Side-chain changes in an antibody Fv modelled against a DUF6968 protein

The target was a DUF6968 family protein from Xanthomonadaceae: MNENQEHVLKRTLKAGSTIVIVTINKPSEDGGDFRCQYTIDDGESRRVSYAMGMDSVQAMQLAMKKIGVDLISLGKKIGNPINWLEDDSEGSGF

The starting Fv, numbered sequentially along each chain, was: VH: QVQLVQSGAEVKKPGASVKVSCKASGYTFTDYLIHWVRQAPGQGLEWMGWINPNSGRTNYAQKFQGRVTMTRDTSISTAYMELSRLRSDDTAVYYCARLSFRIGGEYYWIFDYWGQGTLVTVSS VL: DIQMTQSPSSLSASVGDRVTITCRASQSVLDYLNWYQQKPGKAPKLLIYAANKLQSGVPSRFSGSGSGTDFTLTISSLQPEDFATYYCQQELTYPFTFGQGTKVEIK

Here is the predicted structure of the unmutated complex.
Amino acid sequence: MNENQEHVLKRTLKAGSTIVIVTINKPSEDGGDFRCQYTIDDGESRRVSYAMGMDSVQAMQLAMKKIGVDLISLGKKIGNPINWLEDDSEGSGF
Amino acid sequence: QVQLVQSGAEVKKPGASVKVSCKASGYTFTDYLIHWVRQAPGQGLEWMGWINPNSGRTNYAQKFQGRVTMTRDTSISTAYMELSRLRSDDTAVYYCARLSFRIGGEYYWIFDYWGQGTLVTVSS
Amino acid sequence: DIQMTQSPSSLSASVGDRVTITCRASQSVLDYLNWYQQKPGKAPKLLIYAANKLQSGVPSRFSGSGSGTDFTLTISSLQPEDFATYYCQQELTYPFTFGQGTKVEIK
Repeated sequence: MNENQEHVLKRTLKAGSTIVIVTINKPSEDGGDFRCQYTIDDGESRRVSYAMGMDSVQAMQLAMKKIGVDLISLGKKIGNPINWLEDDSEGSGF
Repeated sequence: QVQLVQSGAEVKKPGASVKVSCKASGYTFTDYLIHWVRQAPGQGLEWMGWINPNSGRTNYAQKFQGRVTMTRDTSISTAYMELSRLRSDDTAVYYCARLSFRIGGEYYWIFDYWGQGTLVTVSS
Repeated sequence: DIQMTQSPSSLSASVGDRVTITCRASQSVLDYLNWYQQKPGKAPKLLIYAANKLQSGVPSRFSGSGSGTDFTLTISSLQPEDFATYYCQQELTYPFTFGQGTKVEIK
């Protein structure tokens, strides 16, 4: 059973004309801690990663922080900053 | 209604090059990656790489790096794959395929439409 | 690269049989696993994506299961049109890799 693929949150972003999609899975128990898996997909490549936390809330908070770092790297690779809502001053919101 | 139509079969000698075309219709050509996959006679499928028709960006399997060139002409909705310095083990059917992903909160990559294939025979 | 290994390489079965084909990845691909059907002289056709999700227009006798490294395609009651070669394919990471294929033949 693949409970890691229960997407609970989604955000659509842009890097110039490139659409970037972030999904965050339901945190799941992993060895007494919680694992929050996430994906970042720009249509050409996919990054699948996770964060660990002491409970499901912490795992998700840490995943969101890690997503923010990953999106900065992706924006550099694409050659455009990653933005939510078409407003460059808002950034990705992660 | 989505259709990918490839150029006809080719016979080549070792050391030559081949350029296979893939003409797309029934959708917006620049919205989807075109991937190239080959199949040697009686063998399985081997991924070669992709082109983004919008930007012209490419990604090649390491095995073909330096021998493959993928291009497109957006004015005629056509993708091309050129393989150089051919050798006998390049004999295969070459397919173009459209990469699509599911919408609705799930983003999985699938080859939903394929060209009919182009047989390239490399023999002396 | 992630190697995909199918078993068996070929099988013979009768119409109405339950057919099971397995696919093993050399490392976890999570559920980023597709199944394709290919008939002679034709391009592959997608059957299953995300390990267990049925593509539109594919008969419900086809099902997929598994995650991580071990996956199964099942045909619950084999039909005459199901005699073909079946391929698994991982789409987690480049290069995309396919299993070597499983040929299903009439007994």

All structures and binding effects described here, however plausible, were computed rather than measured.

The first mutant changed VH tryptophan 50 to lysine and VH glycine 105 to aspartate, a pair predicted to be neutral. In CDR-H2, packing against target Glu44 gave way to a salt bridge, while Asp105 in CDR-H3 made a backbone hydrogen bond to target Lys10. These gains may have only offset the lost ring. The starting design remained the template.

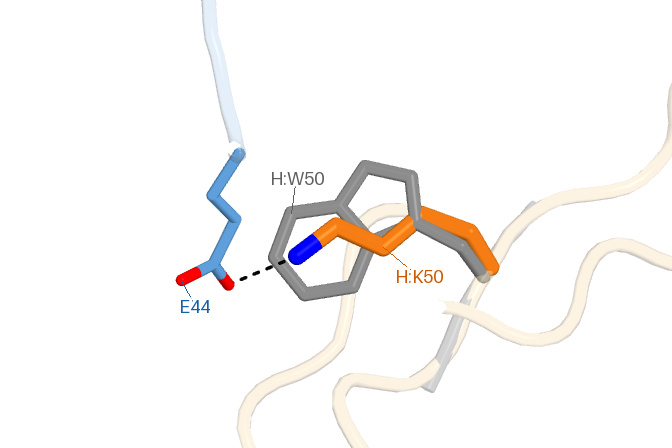
VH tryptophan 50 to lysine beside target Glu44, with the old side chain (overlaid on the new pose) gray, the new one orange and the target blue. Throughout, dashed lines are the polar contacts of just the one model drawn; the text counts only contacts that most of the models share.

Changing VH tryptophan 109 to tyrosine and VL leucine 92 to phenylalanine was predicted to be beneficial. In CDR-H3, Tyr109 kept the hydrogen bond to target Asp41 and added one to the backbone of Ser45. In CDR-L3, Phe92 rested on target Val48, which leucine had only grazed. Either ring may have improved the fit, and this mutant became the template.

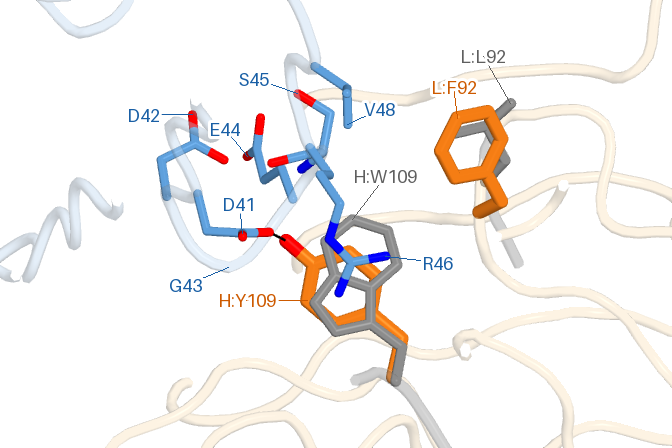
VH tryptophan 109 to tyrosine and VL leucine 92 to phenylalanine, with target Asp41 to Arg46 and Val48.

VH tyrosine 109 to valine, combined with VL leucine 30 to isoleucine, was predicted to be strongly deleterious. The complex could not be modelled reliably. Valine lacks the reach and hydroxyl that tyrosine brought to target Asp41 and its neighbouring loop, making it the likelier cause, since VL Leu30 had made little contact.

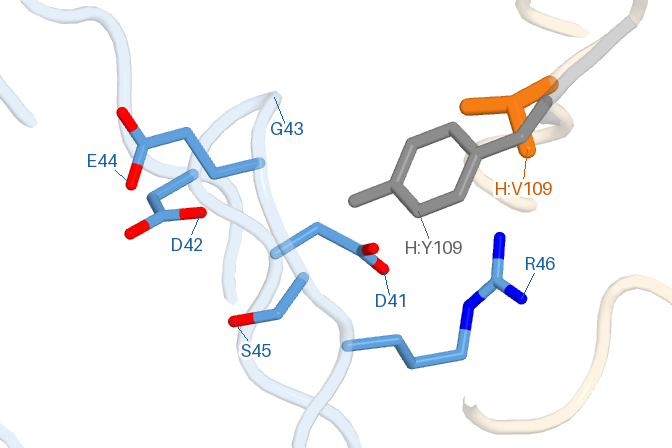
VH tyrosine 109 to valine, overlaid on the template's pose beside target Asp41 to Arg46.

The next mutant changed VH tyrosine 32 to histidine, VH phenylalanine 101 to valine and VL tyrosine 32 to histidine, together predicted to be beneficial. VL His32, in CDR-L1, still lay against target Arg46 and now hydrogen-bonded to it. VH position 32 stayed out of steady contact, and VH Val101 largely withdrew from target Gly43. The new bond offered a plausible explanation, though it was not tested alone. All three changes entered the template.

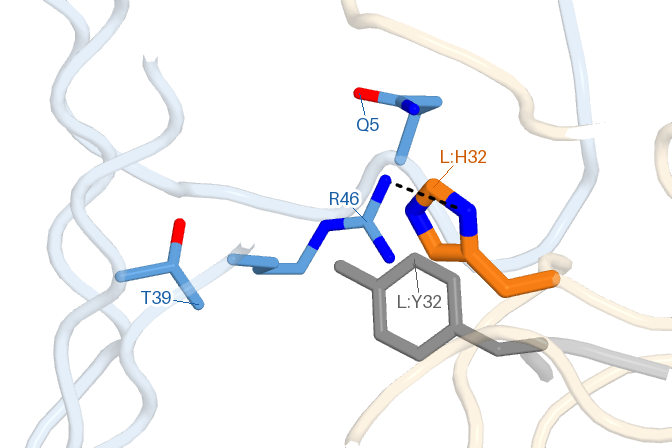
VL tyrosine 32 to histidine, with target Gln5, Thr39 and Arg46.

For VH tyrosine 107 to alanine with VL leucine 30 to isoleucine, the prediction was strongly deleterious. In CDR-H3, Tyr107 had hydrogen-bonded to the backbone of target Ile19 and covered Ile21 and Asp41 to Gly43. Alanine lost that bond and part of the packing, and the pose shifted. Contact between VL Ile30 and target Gln5 apparently could not compensate.

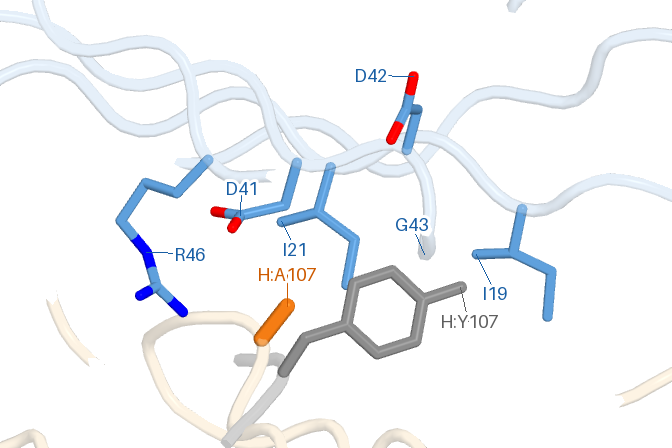
VH tyrosine 107 to alanine, with target Ile19, Ile21, Asp41 to Gly43 and Arg46.

On its own, VL leucine 30 to glutamate was predicted to be beneficial. Leucine had no steady partner, whereas glutamate packed against target Asn4 and His7 and hydrogen-bonded to both. A carboxylate probably suited this polar patch better than a hydrocarbon did. The change joined the template.

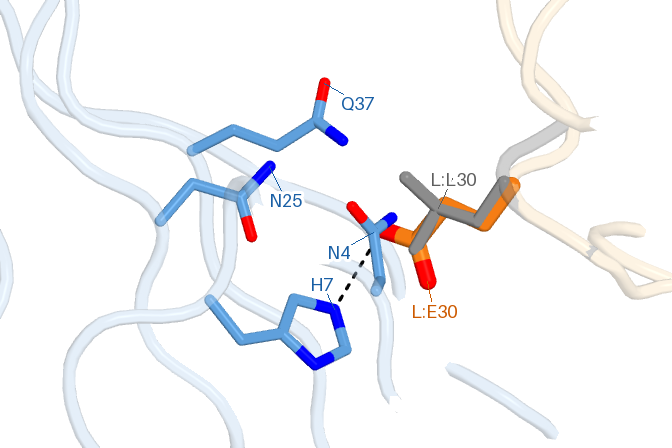
VL leucine 30 to glutamate, with target Asn4, His7, Asn25 and Gln37.

A mutant pairing VH glycine 105 to tryptophan with VH tyrosine 109 to leucine was predicted to be strongly deleterious. Trp105 added packing on target His7 and Lys10, but Leu109 lost tyrosine's hydrogen bonds to Asp41 and the backbone of Gly43 to Ser45. VL His32 also lost its bond to target Arg46. These losses probably outweighed the added surface.

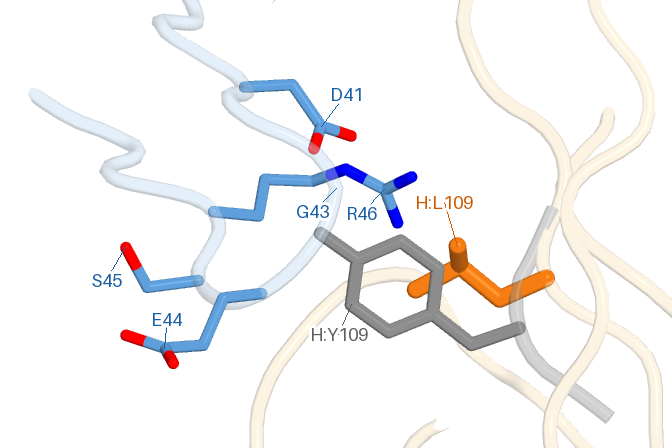
VH tyrosine 109 to leucine, with target Asp41 and Gly43 to Arg46.

VH tryptophan 50 to arginine was predicted to be highly deleterious. Arg50 formed a salt bridge with target Glu44, but VH Arg57 lost its own, and the new charge lay near target Lys77. As with lysine earlier, a salt bridge from this position brought no net gain. Arginine may have fared worse by displacing an existing partner and adding repulsion.

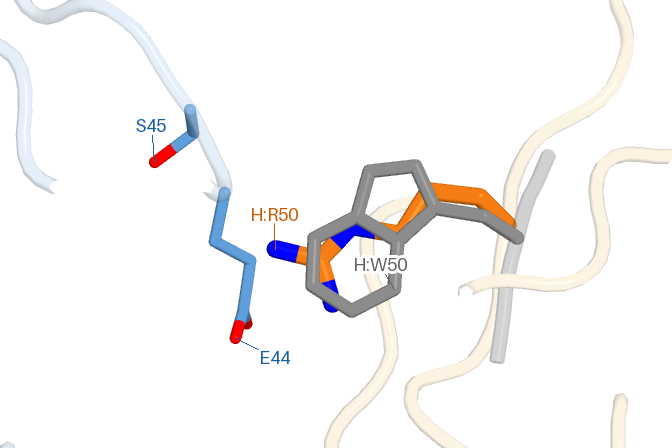
VH tryptophan 50 to arginine, with target Glu44 and Ser45.

A neutral effect was predicted for VL aspartate 31 to asparagine. Aspartate had made no steady contact, and asparagine only brushed target Glu3 and Asn4, so the charge at this CDR-L1 position seemed unimportant. The template kept aspartate.

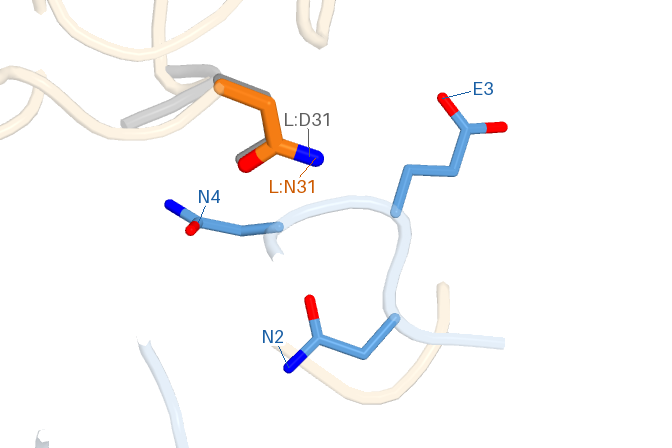
VL aspartate 31 to asparagine, with target Asn2, Glu3 and Asn4.

Changing VL tyrosine 94 to histidine in CDR-L3 was predicted to be severely deleterious. Histidine still touched target Ser45, but the hydrogen bond to the Glu44 backbone disappeared and the pose moved. The shorter side chain presumably could not reach as far as tyrosine's hydroxyl.

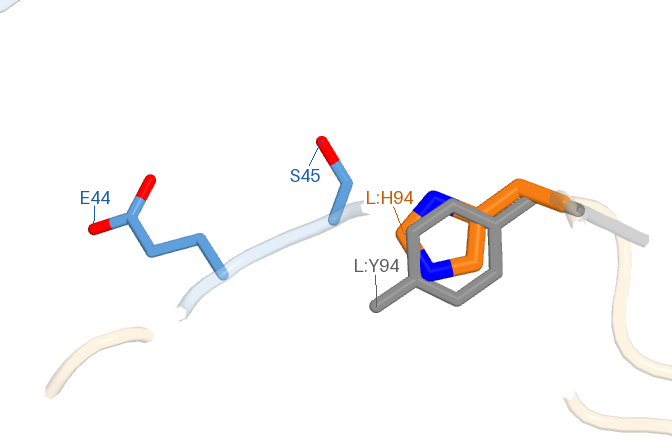
VL tyrosine 94 to histidine, with target Glu44 and Ser45.

Together, VH tyrosine 109 to arginine, VL glutamate 30 to serine and VL phenylalanine 92 to leucine were predicted to be strongly deleterious. No dependable pose emerged. Each replaced a residue with established contacts, VL Phe92 by then lying on target Thr39, Arg46 and Val48, so their effects could not be separated.

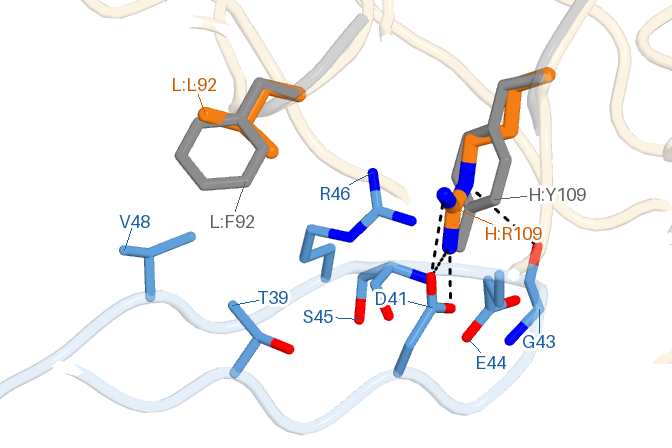
VH tyrosine 109 to arginine and VL phenylalanine 92 to leucine, with target Thr39, Asp41, Gly43 to Arg46 and Val48.

VH tyrosine 107 to arginine was predicted to be deleterious. Arginine kept the bond to the target Ile19 backbone and formed a salt bridge with Asp41, but no longer packed on Ile21 or Asp42. VH Tyr109 also lost its packing on target Ser45. The ring's broad surface appeared to be worth more than a charge pair.

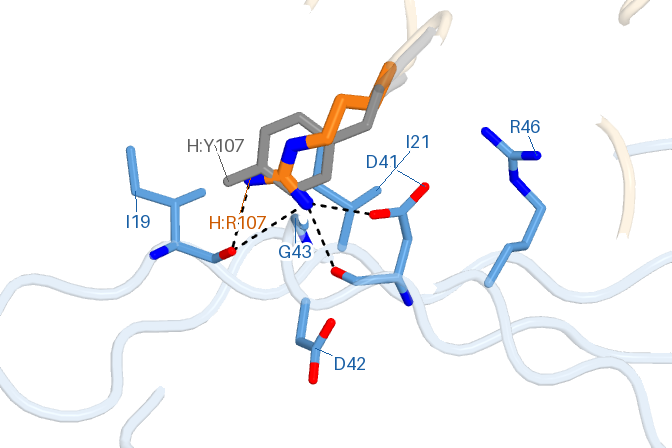
VH tyrosine 107 to arginine, with target Ile19, Ile21, Asp41 to Gly43 and Arg46.

For VL histidine 32 to glutamate, a strongly deleterious effect was predicted. Glutamate might have paired with target Arg46, but the model found no trustworthy pose. Tyrosine and histidine had both packed against that arginine, which already had a salt bridge to VL Glu91, so a ring may have served better than another acid.

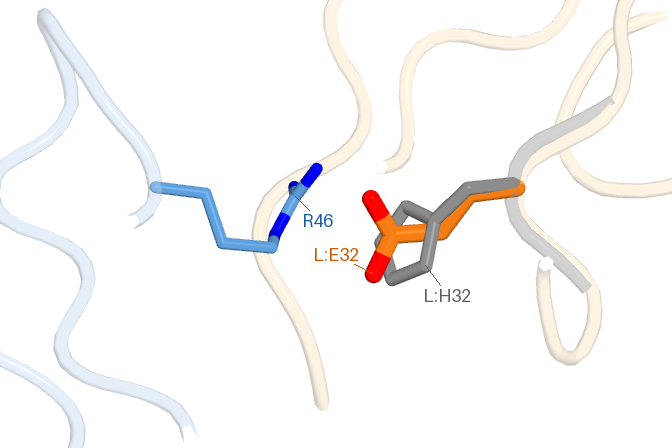
VL histidine 32 to glutamate, overlaid on the template's pose beside target Arg46.

Another mutant combined VH glycine 105 to serine, VL glutamate 30 to glycine and VL tyrosine 94 to asparagine, and was predicted to be highly deleterious. Ser105 preserved the backbone bond to target Lys10. Gly30 lost the bonds to target Asn4 and His7, and Asn94 lost the bond to Glu44, so the VL changes were the likelier causes.

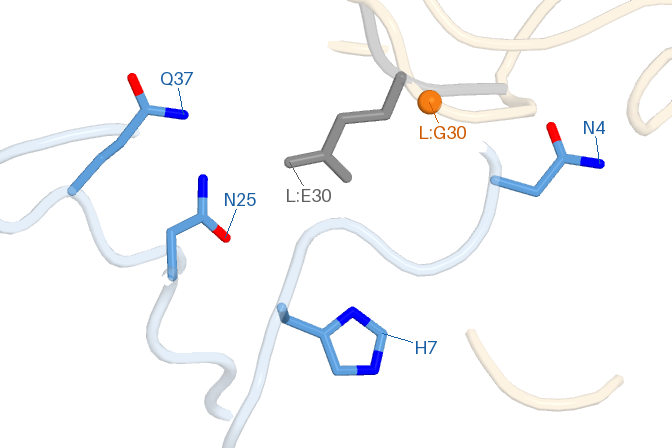
VL glutamate 30 to glycine, with target Asn4, His7, Asn25 and Gln37.

VH tyrosine 107 to serine, VH tyrosine 109 to valine and VL phenylalanine 92 to leucine were jointly predicted to be severely deleterious. The Fv could not be placed with confidence, probably because the rings covering much of the target from Thr39 to Val48 had all been removed.

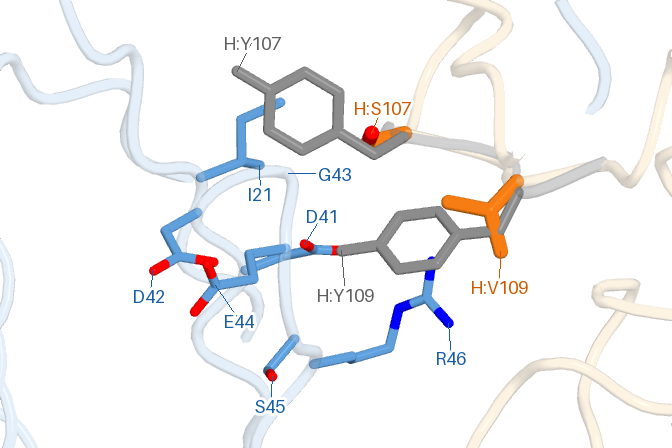
VH tyrosine 107 to serine and tyrosine 109 to valine, overlaid on the template's pose beside target Ile21 and Asp41 to Arg46.

The best design was therefore the template carrying VH His32, Val101 and Tyr109 with VL Glu30, His32 and Phe92. Its interface was modelled with confidence, and it was predicted to be a large improvement on the start.

Its sequence was: VH: QVQLVQSGAEVKKPGASVKVSCKASGYTFTDHLIHWVRQAPGQGLEWMGWINPNSGRTNYAQKFQGRVTMTRDTSISTAYMELSRLRSDDTAVYYCARLSVRIGGEYYYIFDYWGQGTLVTVSS VL: DIQMTQSPSSLSASVGDRVTITCRASQSVEDHLNWYQQKPGKAPKLLIYAANKLQSGVPSRFSGSGSGTDFTLTISSLQPEDFATYYCQQEFTYPFTFGQGTKVEIK

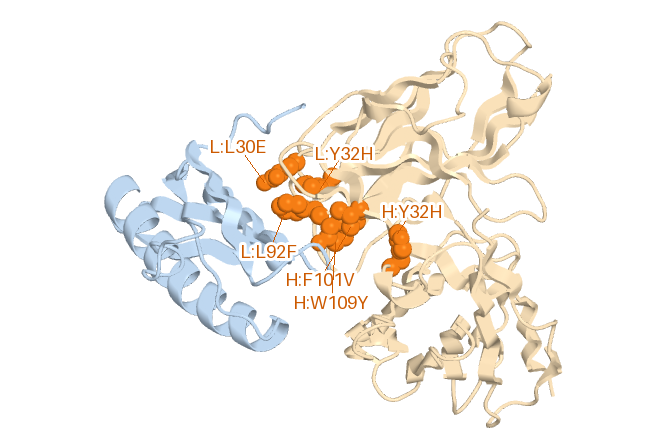
The whole final complex, with the target pale blue, the Fv pale orange and the changed side chains as orange spheres.

The predictions favored a binder that gripped target Asp41 to Arg46 with rings able to form hydrogen bonds: tyrosines at VH 107, VH 109 and VL 94, and histidine at VL 32. Target Glu44 was held by VH Trp50, Asn52 and Arg57, and target Arg46 by a salt bridge from VL Glu91. The preferred design also laid VL Phe92 over target Val48 and offered a carboxylate at VL 30 to target Asn4 and His7. The predictions disfavored shortening the interface tyrosines, crowding another arginine beside target Glu44 and Lys77, and trading a well-packed ring for a possible salt bridge.